# Fitting a minibinder to a fibronectin domain of usherin

A tryptophan stood out on one strand of our target, a fibronectin type-III domain of human usherin, offering a broad aromatic surface among histidine, leucine and lysine side chains.

The target sequence was: GTVNVFVKTQGSRKAHVRWEAPFRPNGLLTHSVLFTGIFYVDPVGNNYTLLNVTKVMYSGEETNLWVLIDGLVPFTNYTVQVNISNSQGSLITDPITIAMPPG

The 90-residue starting binder was: MSEKELKKEIISIFGEVIPIVIDNLSDKQFSILKALSGQGGSFEEVLENFKNVKDKDFKEIIEIVKKENKELGEKLEELAEKIKEVIKSQ

A model of the two together, with the target as the first chain:
Amino acid sequence: GTVNVFVKTQGSRKAHVRWEAPFRPNGLLTHSVLFTGIFYVDPVGNNYTLLNVTKVMYSGEETNLWVLIDGLVPFTNYTVQVNISNSQGSLITDPITIAMPPG
Amino acid sequence: MSEKELKKEIISIFGEVIPIVIDNLSDKQFSILKALSGQGGSFEEVLENFKNVKDKDFKEIIEIVKKENKELGEKLEELAEKIKEVIKSQ
Repeated sequence: GTVNVFVKTQGSRKAHVRWEAPFRPNGLLTHSVLFTGIFYVDPVGNNYTLLNVTKVMYSGEETNLWVLIDGLVPFTNYTVQVNISNSQGSLITDPITIAMPPG
Repeated sequence: MSEKELKKEIISIFGEVIPIVIDNLSDKQFSILKALSGQGGSFEEVLENFKNVKDKDFKEIIEIVKKENKELGEKLEELAEKIKEVIKSQ
């Protein structure tokens, strides 16, 4: 079924992501939280560049359904998705768009 | 109480705490909660993070939680004492 994702910004660079567990009677789940948007990326090792990329901000097998995110760029939009997987398959949530306030 | 159980308790209590206080956190307080939450880290890393947080700073967070939910704030305070006892025993 559909998994709901909730995102709340904190300041201009941070967010709290929470999601609901799918019904899974057995097995360990792996959760990955993906942000797509503008990030500072250091492709050369001495200068950061702003690129629109998908970044895995969290990946874990814990039973908790939330994560605190930092390193976001102010005054930009991000789409947020959670990929929930086990040995049997995976589910990726519908994207949610958030707008980071100015710095 | 095993280390796995204590780590699960940390994650569970912080999962209840964060939604209550996130609108009222300073950047410093956000960083403290992120470091102490245990997500993506080993139990040893969590203990090291607790050692590095000043008691005053953590007590301020506990008071914010107590204002919103006294019982949850007391649970967080009790959890902090359990963690201090584990650190002391090492």

The structures were computer models and the binding effects were predicted from them, with nothing measured.

That tryptophan was target W66, and binder F14, I18, S37 and Q39 lay against it. The binder met the site with its first two helices and their adjoining loops. Each trial edited the best design so far, which we'll call the working design.

## Trial 1: I22G

I22G, in the loop after helix 1, gave a predicted loss. The isoleucine had rested against target K8, Q10 and H16, and the variant could not be placed reliably. Glycine probably removed that packing and loosened the loop.

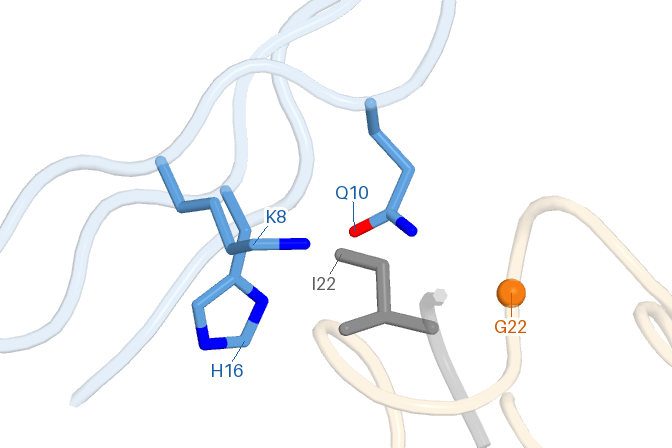
Binder edit I22G beside target K8, Q10 and H16, with the old side chain gray, the new one orange and target residues blue. In every panel, a dashed line is a polar contact in that particular model; the text goes by what most predictions agree on, which may be fewer bonds.

## Trial 2: I22Q and Q39V

Two loop edits, I22Q and Q39V, brought a large predicted loss. Glutamine made position 22 polar, while valine shortened a side chain that had reached target W66 and V67. No dependable pose emerged, and either edit could have been responsible.

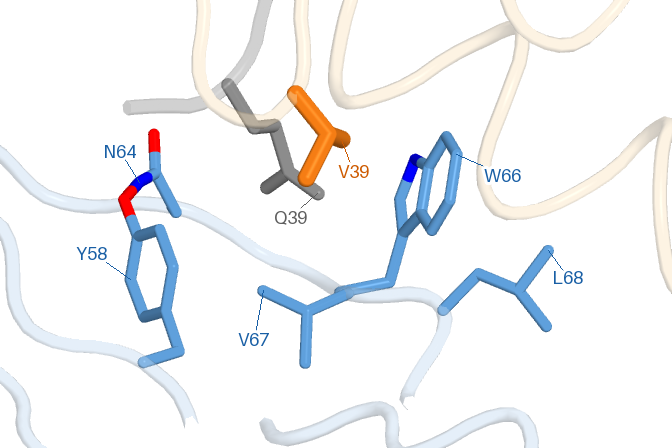
Q39V with target Y58, W66, V67 and L68.

## Trial 3: G15P and D23T

A predicted loss followed G15P in helix 1 and D23T in the loop. Binder G15 had only grazed target W66, while D23 had formed a salt bridge with target K8. Proline tends to disrupt helices and threonine lacks aspartate's charge, so either might explain the variant's uncertain placement.

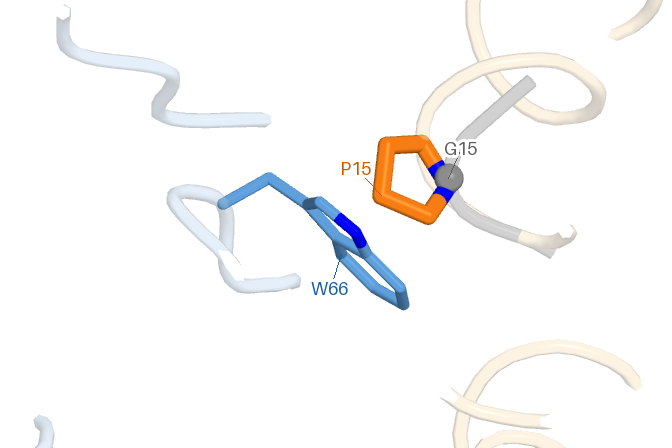
G15P near target W66, with the variant laid onto the earlier pose.

## Trial 4: F30L

In helix 2, F30L alone produced a large predicted loss. The phenylalanine had lain against target Q10, K14 and L68, and with leucine the binder found no clear position. Leucine is also hydrophobic, which suggested that the ring's size and flat shape mattered.

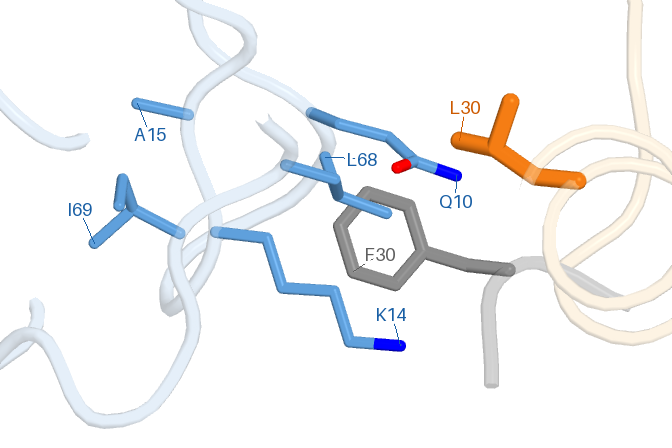
F30L among target Q10, K14, A15, L68 and I69.

## Trial 5: D27E and K34E

D27E and K34E, both in helix 2, came out as a predicted loss. Binder D27 had paired with target K14, and binder K34 had leaned on target L68. The variant's pose was uncertain, but a longer acid may have strained the salt bridge, or target D70 may have repelled the new E34.

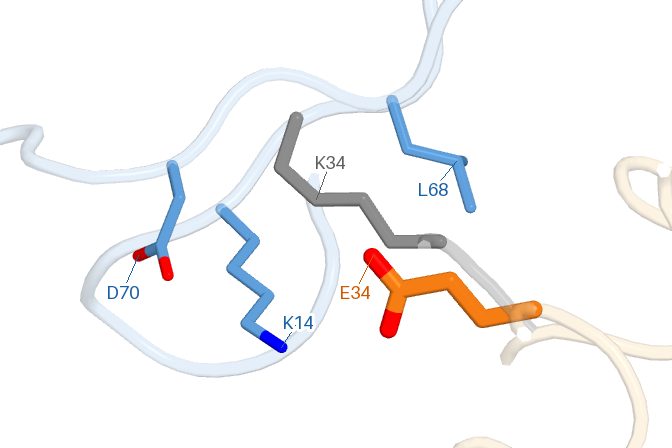
K34E with target K14, L68 and D70.

## Trial 6: I64K

I64K, in helix 4, produced a large predicted gain and entered the working design. Neither side chain touched the target steadily. Elsewhere, binder Q39 picked up packing against target Y58, but the contacts did not explain so large an effect.

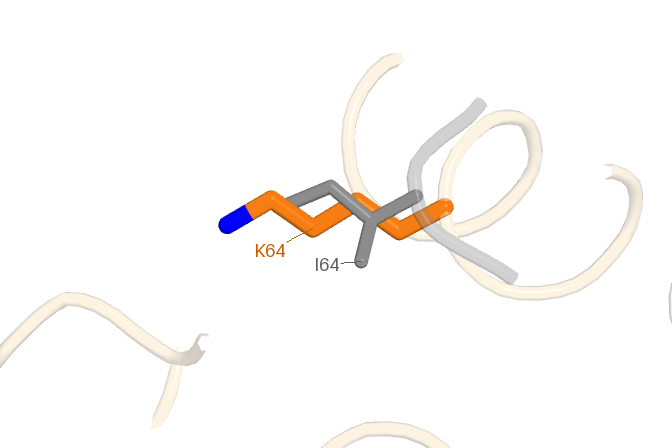
I64K, with no target residue close enough to draw.

## Trial 7: I11V and F30W

Pairing I11V in helix 1 with F30W led to a large predicted loss. In the working design, I11 touched target N64 and W66, with a backbone hydrogen bond to the latter, and F30 also reached target I69. The variant had no reliable pose. Valine may have been too small, or tryptophan too bulky.

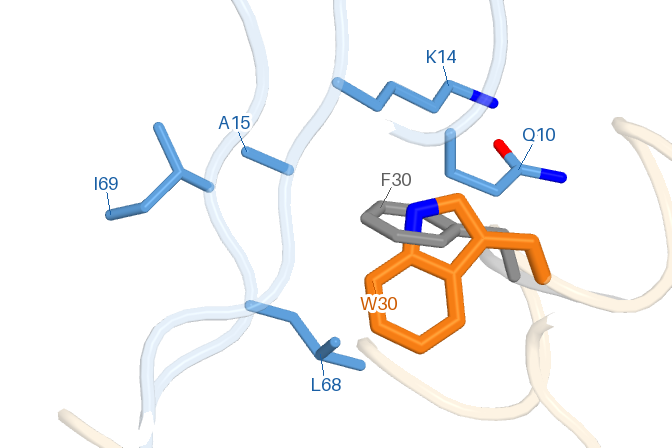
F30W near target Q10, K14 and L68, with the variant laid onto the earlier pose.

## Trial 8: L25P and K34R

For the loop edit L25P with K34R, the predicted loss was large. Binder L25 had hydrogen-bonded through its backbone to target Q10, and binder K34 to the backbone of target L68. Proline lacks a backbone NH and arginine has a broader tip, so either might have disturbed a bond, though no trustworthy pose showed this.

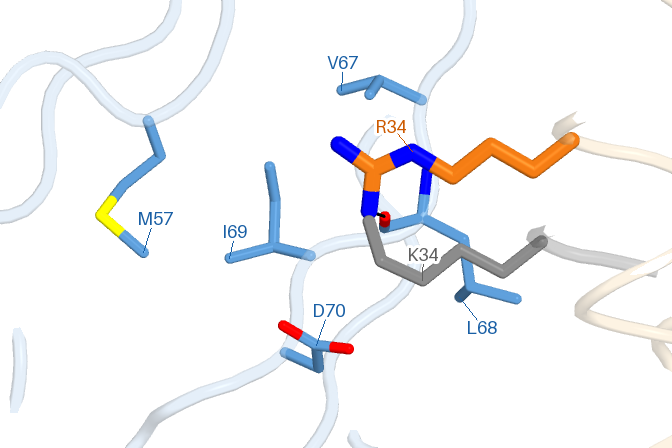
K34R beside target V67, L68, I69 and D70.

## Trial 9: G15W and S31Q

G15W, together with S31Q in helix 2, gave a large predicted loss. Binder G15 had sat close to target W66, whereas S31 had no lasting contact. Crowding by the new tryptophan was plausible, but the variant's placement was unresolved and neither edit was tested alone.

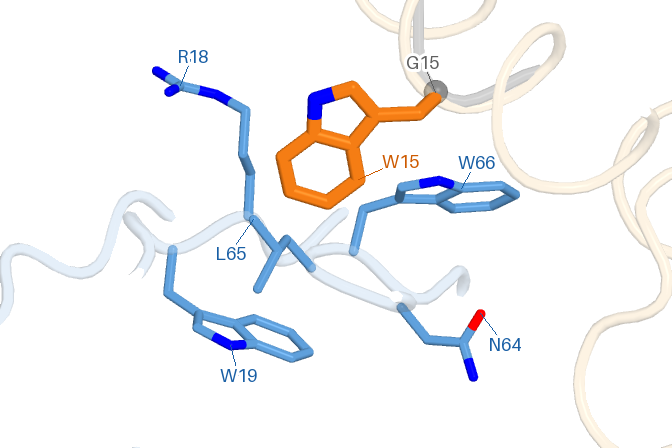
G15W near target R18, L65 and W66, with the variant laid onto the earlier pose.

## Trial 10: S26I and F30H

The loop edit S26I with F30H resulted in a large predicted loss. Binder S26 had no steady partner, and the variant could not be positioned confidently. Histidine, smaller and more polar than phenylalanine, may have suited target L68 and I69 poorly.

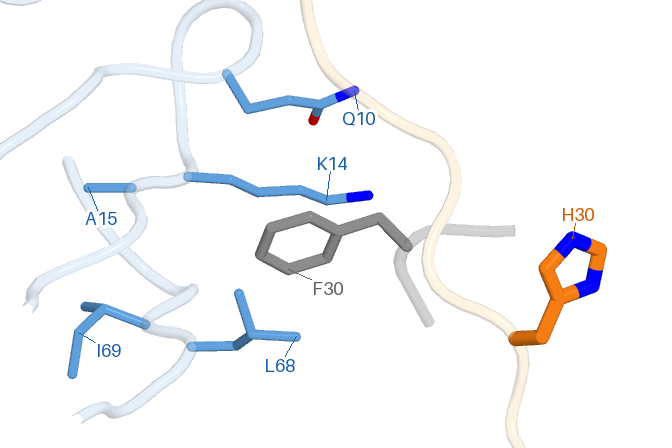
F30H near target K14, L68 and I69, with the variant laid onto the earlier pose.

## Trial 11: I11N

On its own, I11N brought a large predicted loss. Asparagine kept the backbone bond to target W66, touched T63 and N64, and bonded to the backbone of L65. But the binder shifted. Despite new salt bridges to target E61 and E62, it lost F14's packing on W66, I18's on L68 and L25's bond to Q10, apparently a poor exchange.

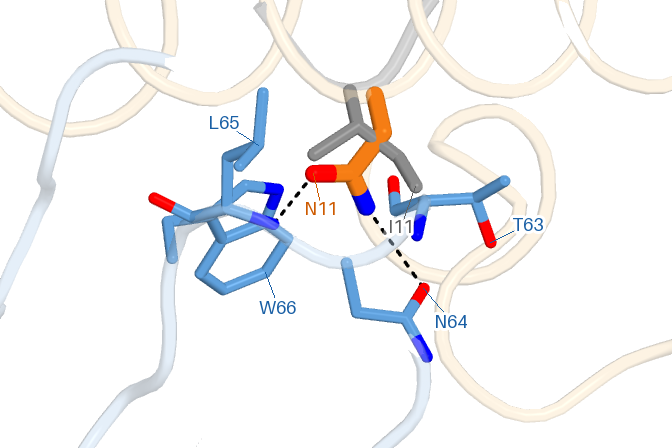
I11N with target T63, N64, L65 and W66, the old binder laid onto the new pose.

## Trial 12: G15Y

G15Y alone also gave a large predicted loss. Where glycine had offered almost nothing, tyrosine lay against target R18, L65 and W66 and hydrogen-bonded to R18 and the W19 backbone. Binder K34 traded packing for a salt bridge with target D70. These richer contacts left the loss unexplained.

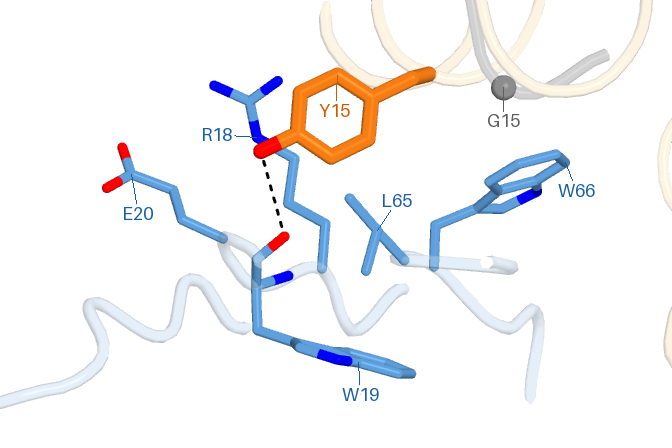
G15Y among target R18, W19, L65 and W66.

## Trial 13: F14I and P19I

Two helix 1 edits, F14I and P19I, yielded a predicted loss. Position 14 still touched target W66, position 19 switched from target H16 to R18, and binder K34 stopped packing against target D70. Giving up the aromatic ring or the H16 contact may have been costly.

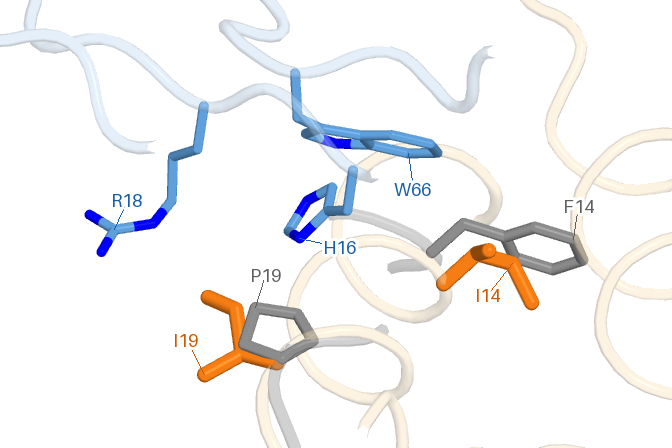
P19I and F14I with target H16, R18 and W66.

## Trial 14: I11N and G15Y

Combined, I11N and G15Y gave a predicted gain, and both joined the working design. Binder N11 kept isoleucine's contact with target N64 and backbone bond to W66, adding a bond to the T63 backbone. Binder Y15 again engaged target R18, W19, L65 and W66.

Remember that each edit alone had been a large predicted loss. This time the contacts lost with I11N survived, so perhaps tyrosine held the helix in place while asparagine helped accommodate the ring.

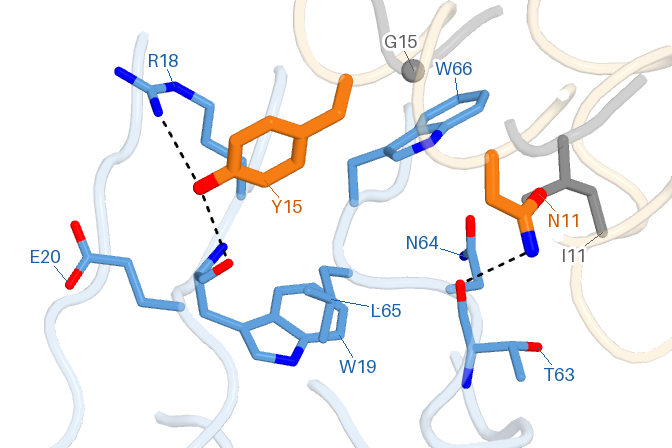
I11N and G15Y with target R18, W19, T63, N64, L65 and W66.

## Trial 15: S31D and L36V

S31D and L36V, in helix 2, made a predicted gain and were carried forward. Unlike serine, aspartate formed a salt bridge with target K14, while position 36 still had no steady contact. Binder F30 added target A15 and Q39 bonded to the W66 backbone, although K34 lost its bridge to target D70. The new charge pair plausibly helped, but was never isolated.

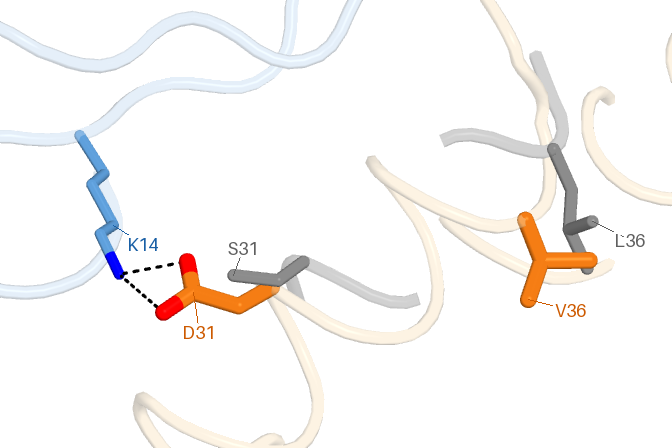
S31D and L36V with target K14.

## Trial 16: Y15R and F30L

Y15R with F30L caused a large predicted loss. Arginine reached target T63 and L65 but gave up R18, W19 and W66, perhaps repelled by R18. Leucine kept only target Q10 from phenylalanine's patch. The binder shifted, and N11 lost its backbone bond to target W66.

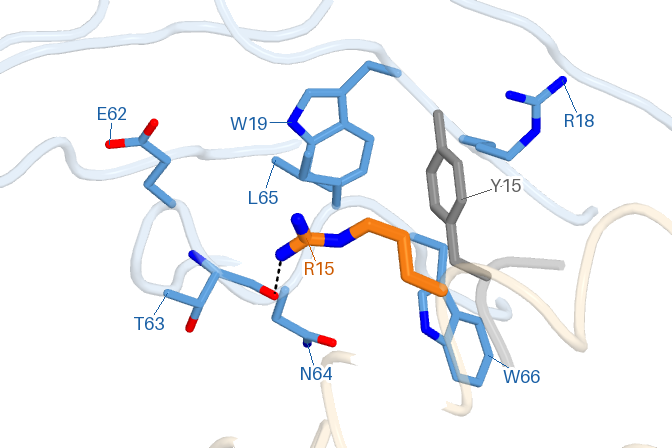
Y15R with target R18, T63, L65 and W66.

## Trial 17: Y15Q and D23Y

With Y15Q and D23Y came a large predicted loss. Glutamine retained only the packing against target W66, and Y23 touched target K8 without aspartate's salt bridge. A new bridge from binder K7 to target E62 apparently could not compensate.

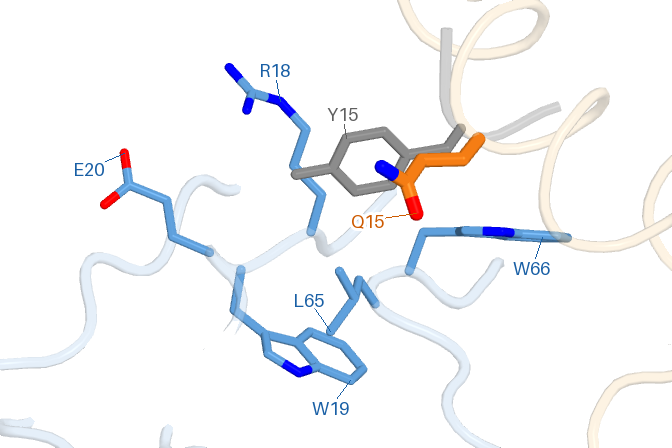
Y15Q with target R18, W19, L65 and W66.

## The design with I11N, G15Y, S31D, L36V and I64K

The best design came from trial 15, with a confidently modelled interface and a large predicted gain over the start.

Its sequence was: MSEKELKKEINSIFYEVIPIVIDNLSDKQFDILKAVSGQGGSFEEVLENFKNVKDKDFKEIIEKVKKENKELGEKLEELAEKIKEVIKSQ

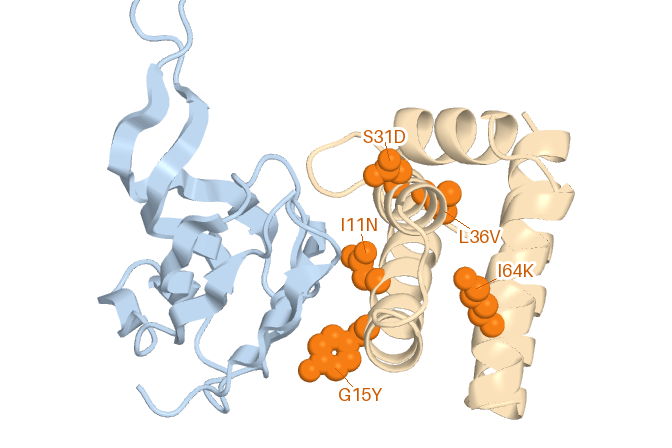
The whole final complex, with the target pale blue, the binder pale orange and side chains that differ from the start as orange spheres.

So what did this target want? The predictions favored a hydrophobic center, with binder F14 and I18 on target W66, P19 and I22 on target H16, and F30 across target Q10, K14, A15, L68 and I69. Around it, they favored acids at binder 23, 27 and 31 facing target K8 and K14, and hydrogen bonds from binder K34, Q39 and the L25 backbone. Binder N11 and Y15 were favored only as a pair, and K64 despite having no steady target contact.

They argued against glycine at 22 and leucine at 30, and every other variant replacing F30 also fared badly. Prolines at 15 or 25 and replacements for K34 looked risky, though they were tried only alongside other edits. Extra contacts alone did not ensure a predicted gain, so the predictions favored judging neighboring edits together.